A phenylalanine on a helix near the start of the chain is the landmark of this site, where leucines mingle with charged side chains. The target is an HTH arsR-type domain-containing protein from Geothermobacter, possibly just one domain of it, and the binder is a nanobody.

Target sequence: MREYARFFKALSDPTRLRILLLLSRGELSVGDLTRSLKLPQSTVSRHLAYLRGAGWVDDRRDGVRIIYQLVKSGIDMQRRLLFLLEKELYDLPVVQQDFKARDNLKQAQPARQAPTAGVPPDRSYR

Starting nanobody, numbered sequentially: QVQLQESGGGLVQPGGSLRLSCAASGRTSSSSLFSWFRQAPGKEREFVATALYSEELAFYADSVQGRFTVSRDNAKNTVYLQMNSLKPEDTAVYYCAIIDFKRIGLGSFYWGQGTQVTVSS

Predicted structure:
């Protein structure tokens, strides 16, 4: 059951916005999120719980890791809101630092399905 | 700070129309998202409609689709909800809300005080 008031209220916190922007480029483990955001795992986990309860993200187990992703069967509004958010926030230094940290982690991991949101793909190979 | 003031509520017969207004005082950016919610007595606050300013897109709850229309006047910093073909089940306190994504760098969420809409014969 999704509560739309809580769904929109989730966007009123800087850390939750940063998490959503990172996940807009593909799923991430809690560990990847904490390293990308450079925040304590307890802080990141608390916001992920809020986002899950608000209907923005879900999780699955992958071995000993918990992987978070945007809700796949979510409303079209979720995708359009994230596109707007990225357009409006992409030039903030903290957001640029988050994406750069994420990219560095992905260079050490297999490529994932990541949507392109006006940013060139970050993978290259022959 | 942003303060929101709803107006335009009232008593109307089934099948009638009302136009709600939500005026924002204080500074808002062009990157703000305006939404309408409603709360009937004894029920949880539910989503009615939203307008994505920079995309000129609107989303509506299924229960109001085709009957309600959102619009926005950026010069007046005001959002409207045109409600047509009103039904008794539309009776509720209607709230507007705004998220300003650029204020304080990463967004702020504000609620209005609400305006009562009563649909009865």
């Amino acid at each position: 059951m999704r509560e739309y008031a809580r769904f929109f209220k989730a966007l009123s916190d800087p850390t939750r916005l940063r998490i959503l922007l990172l996940l807009s480029r593909g799923e991430l483990s809690v560990g990847d999120l904490t390293r990308s955001l450079k925040l304590p795992q307890s802080t990141v986990s608390r916001h992920l719980a809020y986002l899950r309860g608000a209907g923005w993200v879900d999780d699955r187990r992958d071995g000993v890791r918990i992987i978070y992703q945007l809700v796949k069967s979510g409303i079209d509004m979720q995708r359009r809101l994230l596109f707007l958010l990225e357009k409006e926030l992409y030039d903030l230094p903290v957001v640029q630092q988050d994406f750069k940290a994420r990219d560095n982690l992905k260079q050490a991991q297999p490529a994932r399905q990541a949507p392109t949101a006006g940013v060139p793909p970050d993978r290259s190979y022959r | 700070q942003v303060q929101l003031q709803e107006s335009g509520g009232g008593l109307v017969q089934p099948g009638g129309s009302l136009r709600l207004s939500c005026a924002a005082s204080g500074r808002t950016s062009s990157s703000s998202l305006f939404s309408w919610f409603r709360q009937a007595p004894g029920k949880e606050r539910e989503f009615v409609a939203t307008a994505l300013y920079s995309e000129e897109l609107a989303f509506y709850a299924d229960s109001v689709q085709g009957r309600f229309t959102v619009s926005r006047d950026n010069a007046k910093n005001t959002v409207y909800l045109q409600m047509n073909s009103l039904k008794p089940e539309d009776t509720a306190v209607y709230y507007c809300a705004i998220i300003d994504f650029k204020r304080i760098g990463l967004g702020s969420f504000y609620w209005g005080q609400g305006t009562q809409v009563t649909v009865s014969s």

All structures and effects on binding here are computational judgments from modelled interfaces, not measurements. That landmark, target Phe8, meets both the binder's framework and its CDR loops. Each candidate changes the parent sequence, meaning the best design so far.

Q: Do Leu52 to Arg and Leu57 to Ile, both in CDR2, make the binder stick better?

A: No, predicted binding worsens. The original leucines only graze target Leu81 and Arg80, respectively, and the candidate has no reliable placement. Arginine near Arg80 might be repelled, but either change could be responsible.

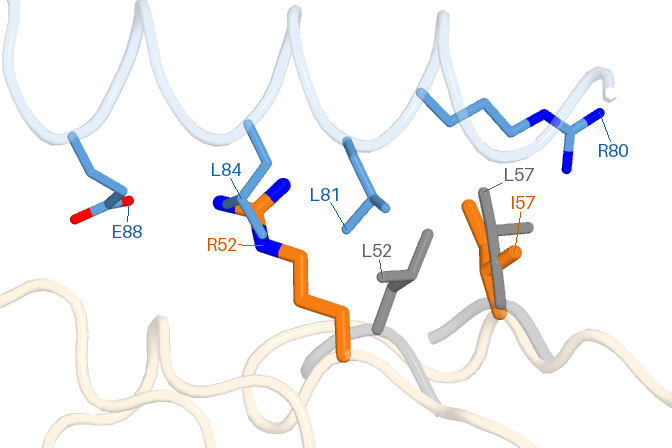
Leu52 to Arg and Leu57 to Ile on the parent's pose near target Arg80 and Leu81, with old side chains gray, new ones orange and target residues blue. Throughout, dashed lines are the polar contacts of just the one model drawn; the discussion ignores those that don't recur across predictions.

Q: Would Ile99 to Leu with Leu106 to Pro, in CDR3, bind better or worse?

A: Neither; the prediction is about the same, so the parent stays. Position 99 keeps target Leu11 and trades Phe8 for Ser12, suggesting room for another hydrophobic shape. Position 106 makes no lasting contact either way.

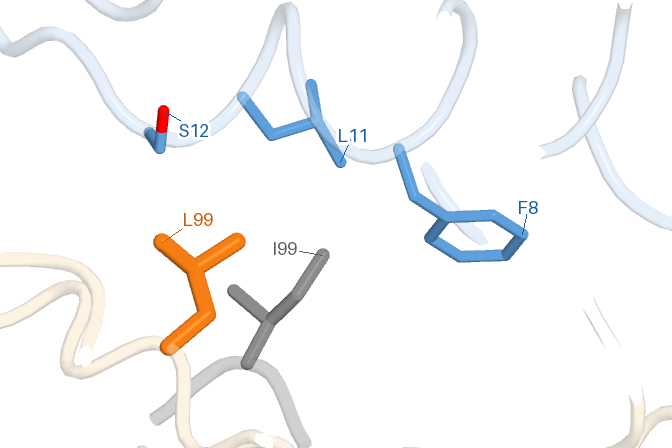
Ile99 to Leu beside target Phe8, Leu11 and Ser12.

Q: In which direction do Gly105 to Thr and Phe109 to Pro, in CDR3, push binding?

A: Downward, the prediction says. Gly105 has no stable contact, but Phe109 lies against target Phe8, Lys9 and Ser12. The candidate's placement is uncertain, perhaps because proline removes that broad ring and both changes restrict the loop.

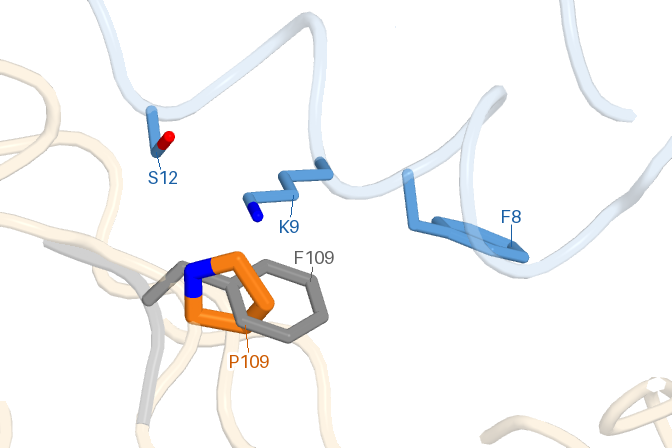
Phe109 to Pro on the parent's pose, with target Phe8, Lys9 and Ser12.

Q: Does the binder hold on better with Leu33 to Phe in CDR1 and Phe59 to Val in CDR2?

A: No, it is predicted to bind worse. Leu33 nestles against target Phe8 and Leu81, while Phe59 covers Met77 and Arg80. No dependable complex emerges; a ring may crowd the first spot, or valine underfill the second.

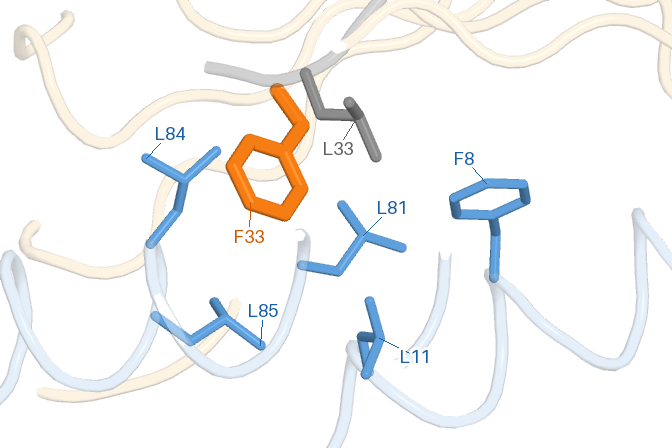
Leu33 to Phe among target Phe8, Leu11, Leu81 and Leu85.

Q: Is Leu57 to Tyr in CDR2, with Phe101 to Lys in CDR3, better or worse than the parent?

A: Far worse, by prediction. Leu57 merely brushes target Arg80, whereas Phe101 rests on Leu11 and Leu85. The candidate's position is unresolved. Putting a charge among those leucines is the likelier cost, though tyrosine may contribute.

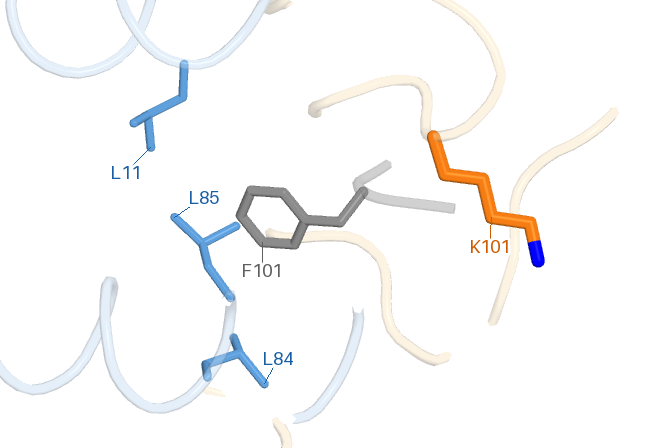
Phe101 to Lys on the parent's pose, with target Leu11, Leu84 and Leu85.

Q: Which way does binding move with Phe59 to Leu in CDR2 and Leu106 to Phe in CDR3?

A: Predicted binding stays put, and so does the parent. Leucine preserves the contacts with target Met77 and Arg80, so an aromatic ring seems unnecessary at 59. Position 106 again finds no steady partner.

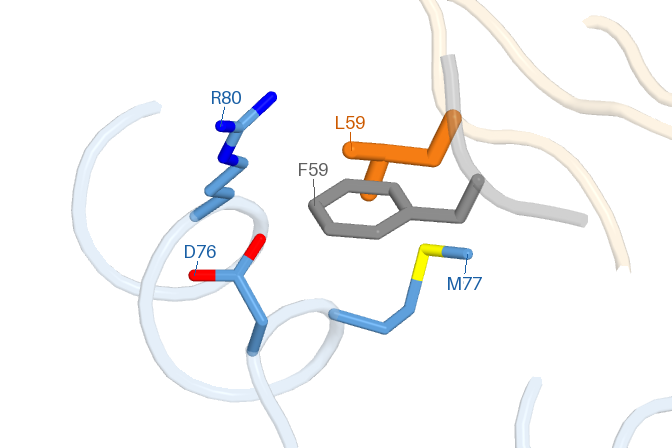
Phe59 to Leu beside target Asp76, Met77 and Arg80.

Q: Do Leu52 to Phe in CDR2 and Gly107 to Thr in CDR3 improve binding?

A: No, they weaken it in the prediction. The original residues lightly touch target Leu81 and Ser12, respectively, and the candidate cannot be placed with confidence. Added bulk could interfere at either spot.

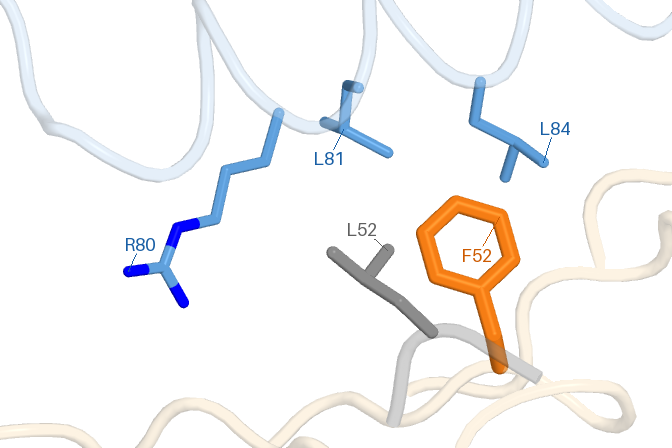
Leu52 to Phe on the parent's pose, with target Arg80, Leu81 and Leu84.

Q: Would Thr50 to Ile with Leu52 to Asp, in CDR2, bind better or worse?

A: About the same, as modelled, so neither is kept. Position 50 still meets target Phe8, and 52 shifts its light touch from Leu81 to Leu84. Binder Leu33 exchanges Phe8 for Leu84, Phe101 gains Leu89, and framework Glu44 escapes the like charge of target Glu3, all without clear net benefit.

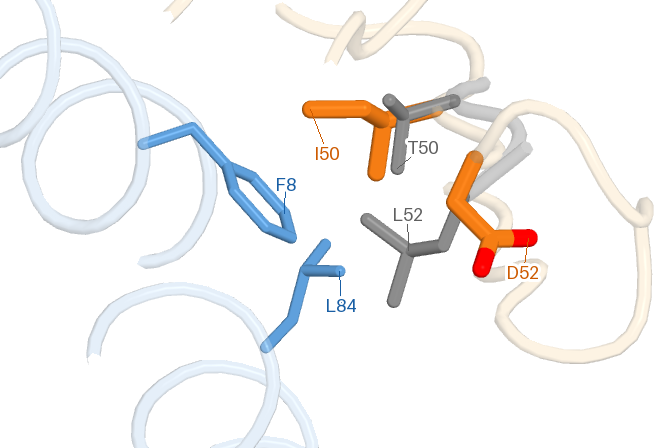
Thr50 to Ile and Leu52 to Asp near target Phe8 and Leu84, with the old binder laid onto the new pose.

Q: Where do Ser54 to Gln in CDR2 and Lys102 to Arg in CDR3 push binding?

A: Nowhere much, by prediction; the parent remains. Lys102 leans on target Glu88, whereas arginine hydrogen-bonds to its backbone and forms a salt bridge with Asp91. Gln54 newly skims Leu84 and Lys87, but binder Phe37 loses target Tyr4, possibly offsetting the gains.

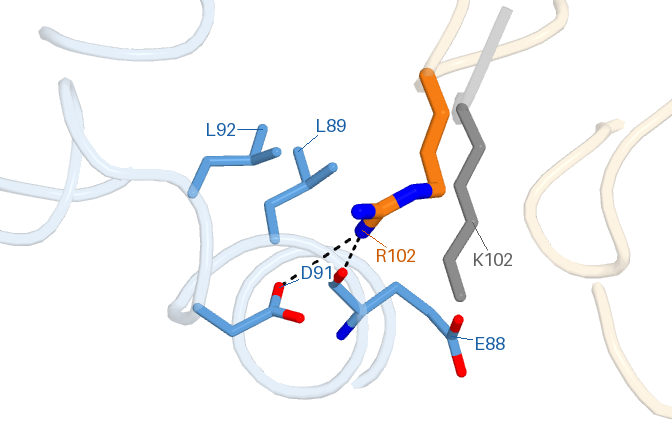
Lys102 to Arg beside target Glu88, Asp91 and Leu92.

Q: Do Ser31 to Thr and Ser35 to Arg, in CDR1, tighten the grip?

A: No, predicted binding is far worse. Ser31 sits against target Glu88 and hydrogen-bonds to it, while Ser35 grazes Phe8. The candidate has no trustworthy arrangement. A long, charged arginine may fit poorly beside Phe8, though threonine could also disturb the hydrogen bond.

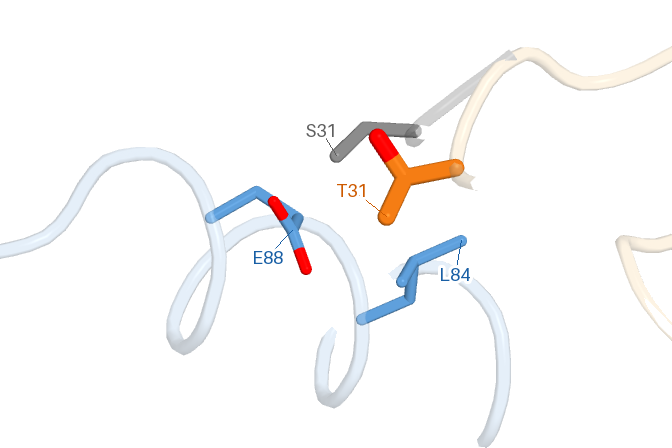
Ser31 to Thr on the parent's pose, with target Leu84 and Glu88.

Q: Would Ser35 to Pro in CDR1, with Tyr53 to Glu in CDR2, bind better or worse?

A: Better, in the prediction, and this becomes the parent sequence. Position 35 loses its faint touch on target Phe8, while 53, previously without a steady partner, just reaches Leu84. These contacts do not explain the gain.

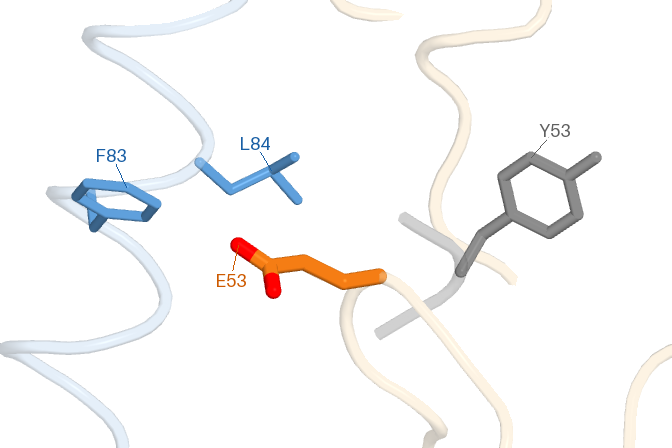
Tyr53 to Glu near target Phe83 and Leu84.

Q: In which direction do Leu52 to Ile in CDR2 and Lys102 to Arg in CDR3 push binding?

A: Upward, as computed, and both are carried forward. In this parent, Leu52 lies against target Arg80; isoleucine adds Leu81. Arginine keeps lysine's hydrogen bond to the Glu88 backbone and adds an Asp91 salt bridge and contact with Leu92. Binder Leu106 now reaches target Pro14, Leu17 and Leu89, while Ile104 releases Pro14. The same arginine appeared in a neutral pair earlier, so context may matter.

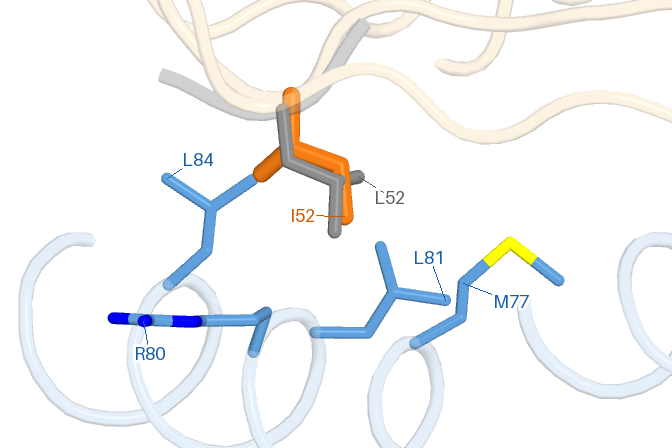
Leu52 to Ile among target Met77, Arg80, Leu81 and Leu84.

Q: Does the binder stick better with Ser31 to Arg in CDR1 and Thr50 to Tyr in CDR2?

A: No, it is predicted to bind far worse. Arg31 replaces the hydrogen bond to target Glu88 with a salt bridge. Tyr50 presses on Phe8, Met77 and Leu81, where threonine only brushes the first two. Yet binder Ile52 loses Leu81, Leu57 loses Arg80, and Phe59 loses Asp76, suggesting that the added bulk displaces CDR2.

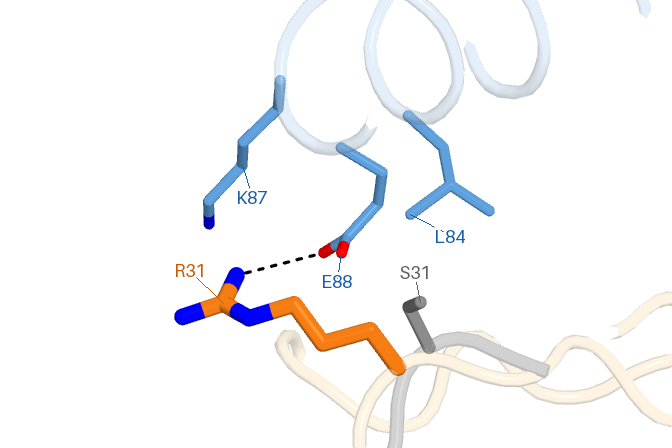
Ser31 to Arg beside target Leu84, Lys87 and Glu88.

Q: Is Ile99 to Thr with Gly107 to Lys, in CDR3, better or worse than the parent?

A: Far worse, the prediction says. Ile99 rests on target Phe8, and Gly107 skirts Leu11, Ser12, Asp13 and Leu17. No convincing placement survives. Threonine offers less hydrophobic surface, and lysine may not fit where glycine passes so close.

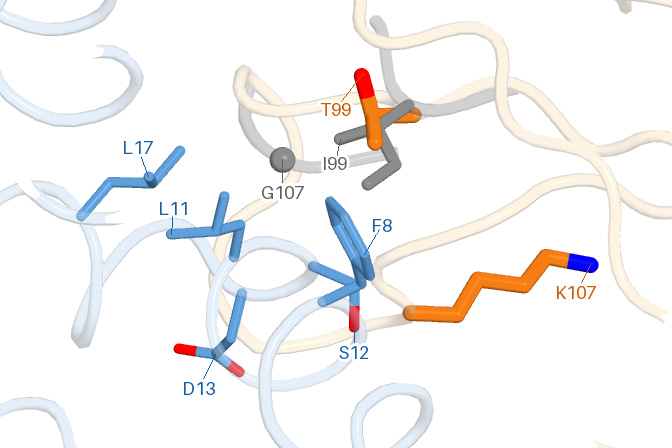
Gly107 to Lys and Ile99 to Thr on the parent's pose, with target Phe8, Leu11, Ser12 and Leu17.

Q: Which way do Leu33 to Ile and Phe34 to Leu, in CDR1, move binding?

A: Upward in the prediction, so both are kept. Position 33 retains target Leu81 and swaps Phe8 for Leu84; position 34 has no lasting contact before or after. Binder Phe47 gains Met77, Phe101 gains Glu88 and Trp111 gains Ala5, while Phe109 loses Ser12. The interface may simply settle more snugly.

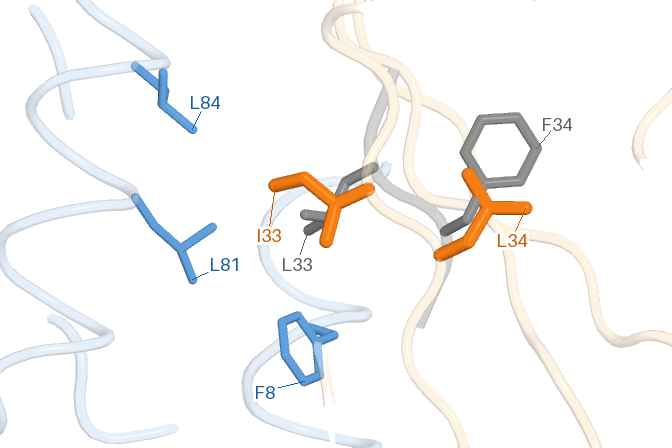
Leu33 to Ile and Phe34 to Leu near target Phe8, Leu81 and Leu84.

That candidate is the best overall, with a confidently modelled interface and predicted binding far better than the start: QVQLQESGGGLVQPGGSLRLSCAASGRTSSSSILPWFRQAPGKEREFVATAIESEELAFYADSVQGRFTVSRDNAKNTVYLQMNSLKPEDTAVYYCAIIDFRRIGLGSFYWGQGTQVTVSS

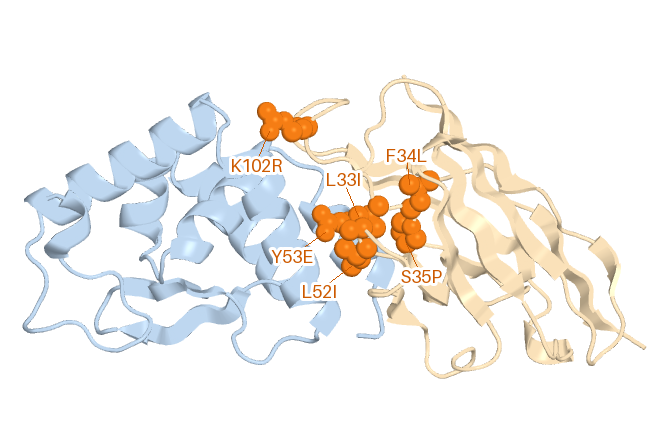
The final complex, with target pale blue, binder pale orange and changed side chains as orange spheres.

What does this target want? The predictions favor hydrophobic cover over its helices. Binder Phe37, Phe47, Ile99 and Phe109 surround target Phe8, with compact Pro35 alongside and Trp111 on Ala5 and Lys9. Aliphatic Ile33 and Ile52 meet Leu81, phenylalanine or leucine at 59 covers Met77, Phe101 spans Leu11, Leu84, Leu85 and Leu89, and Leu106 reaches Pro14 and Leu17.

Around that core they favor polar partners: binder Ser31 for target Glu88, Arg102 for Asp91, and Glu53, which in the final model forms salt bridges with Arg80 and Lys87.

They disfavor positive charges at binder positions 35, 52, 101 and 107, rings at 33, 50 and 52, and replacing Ser31, Gly107 or Phe109. Because every change comes in a pair, each of these preferences remains an inference.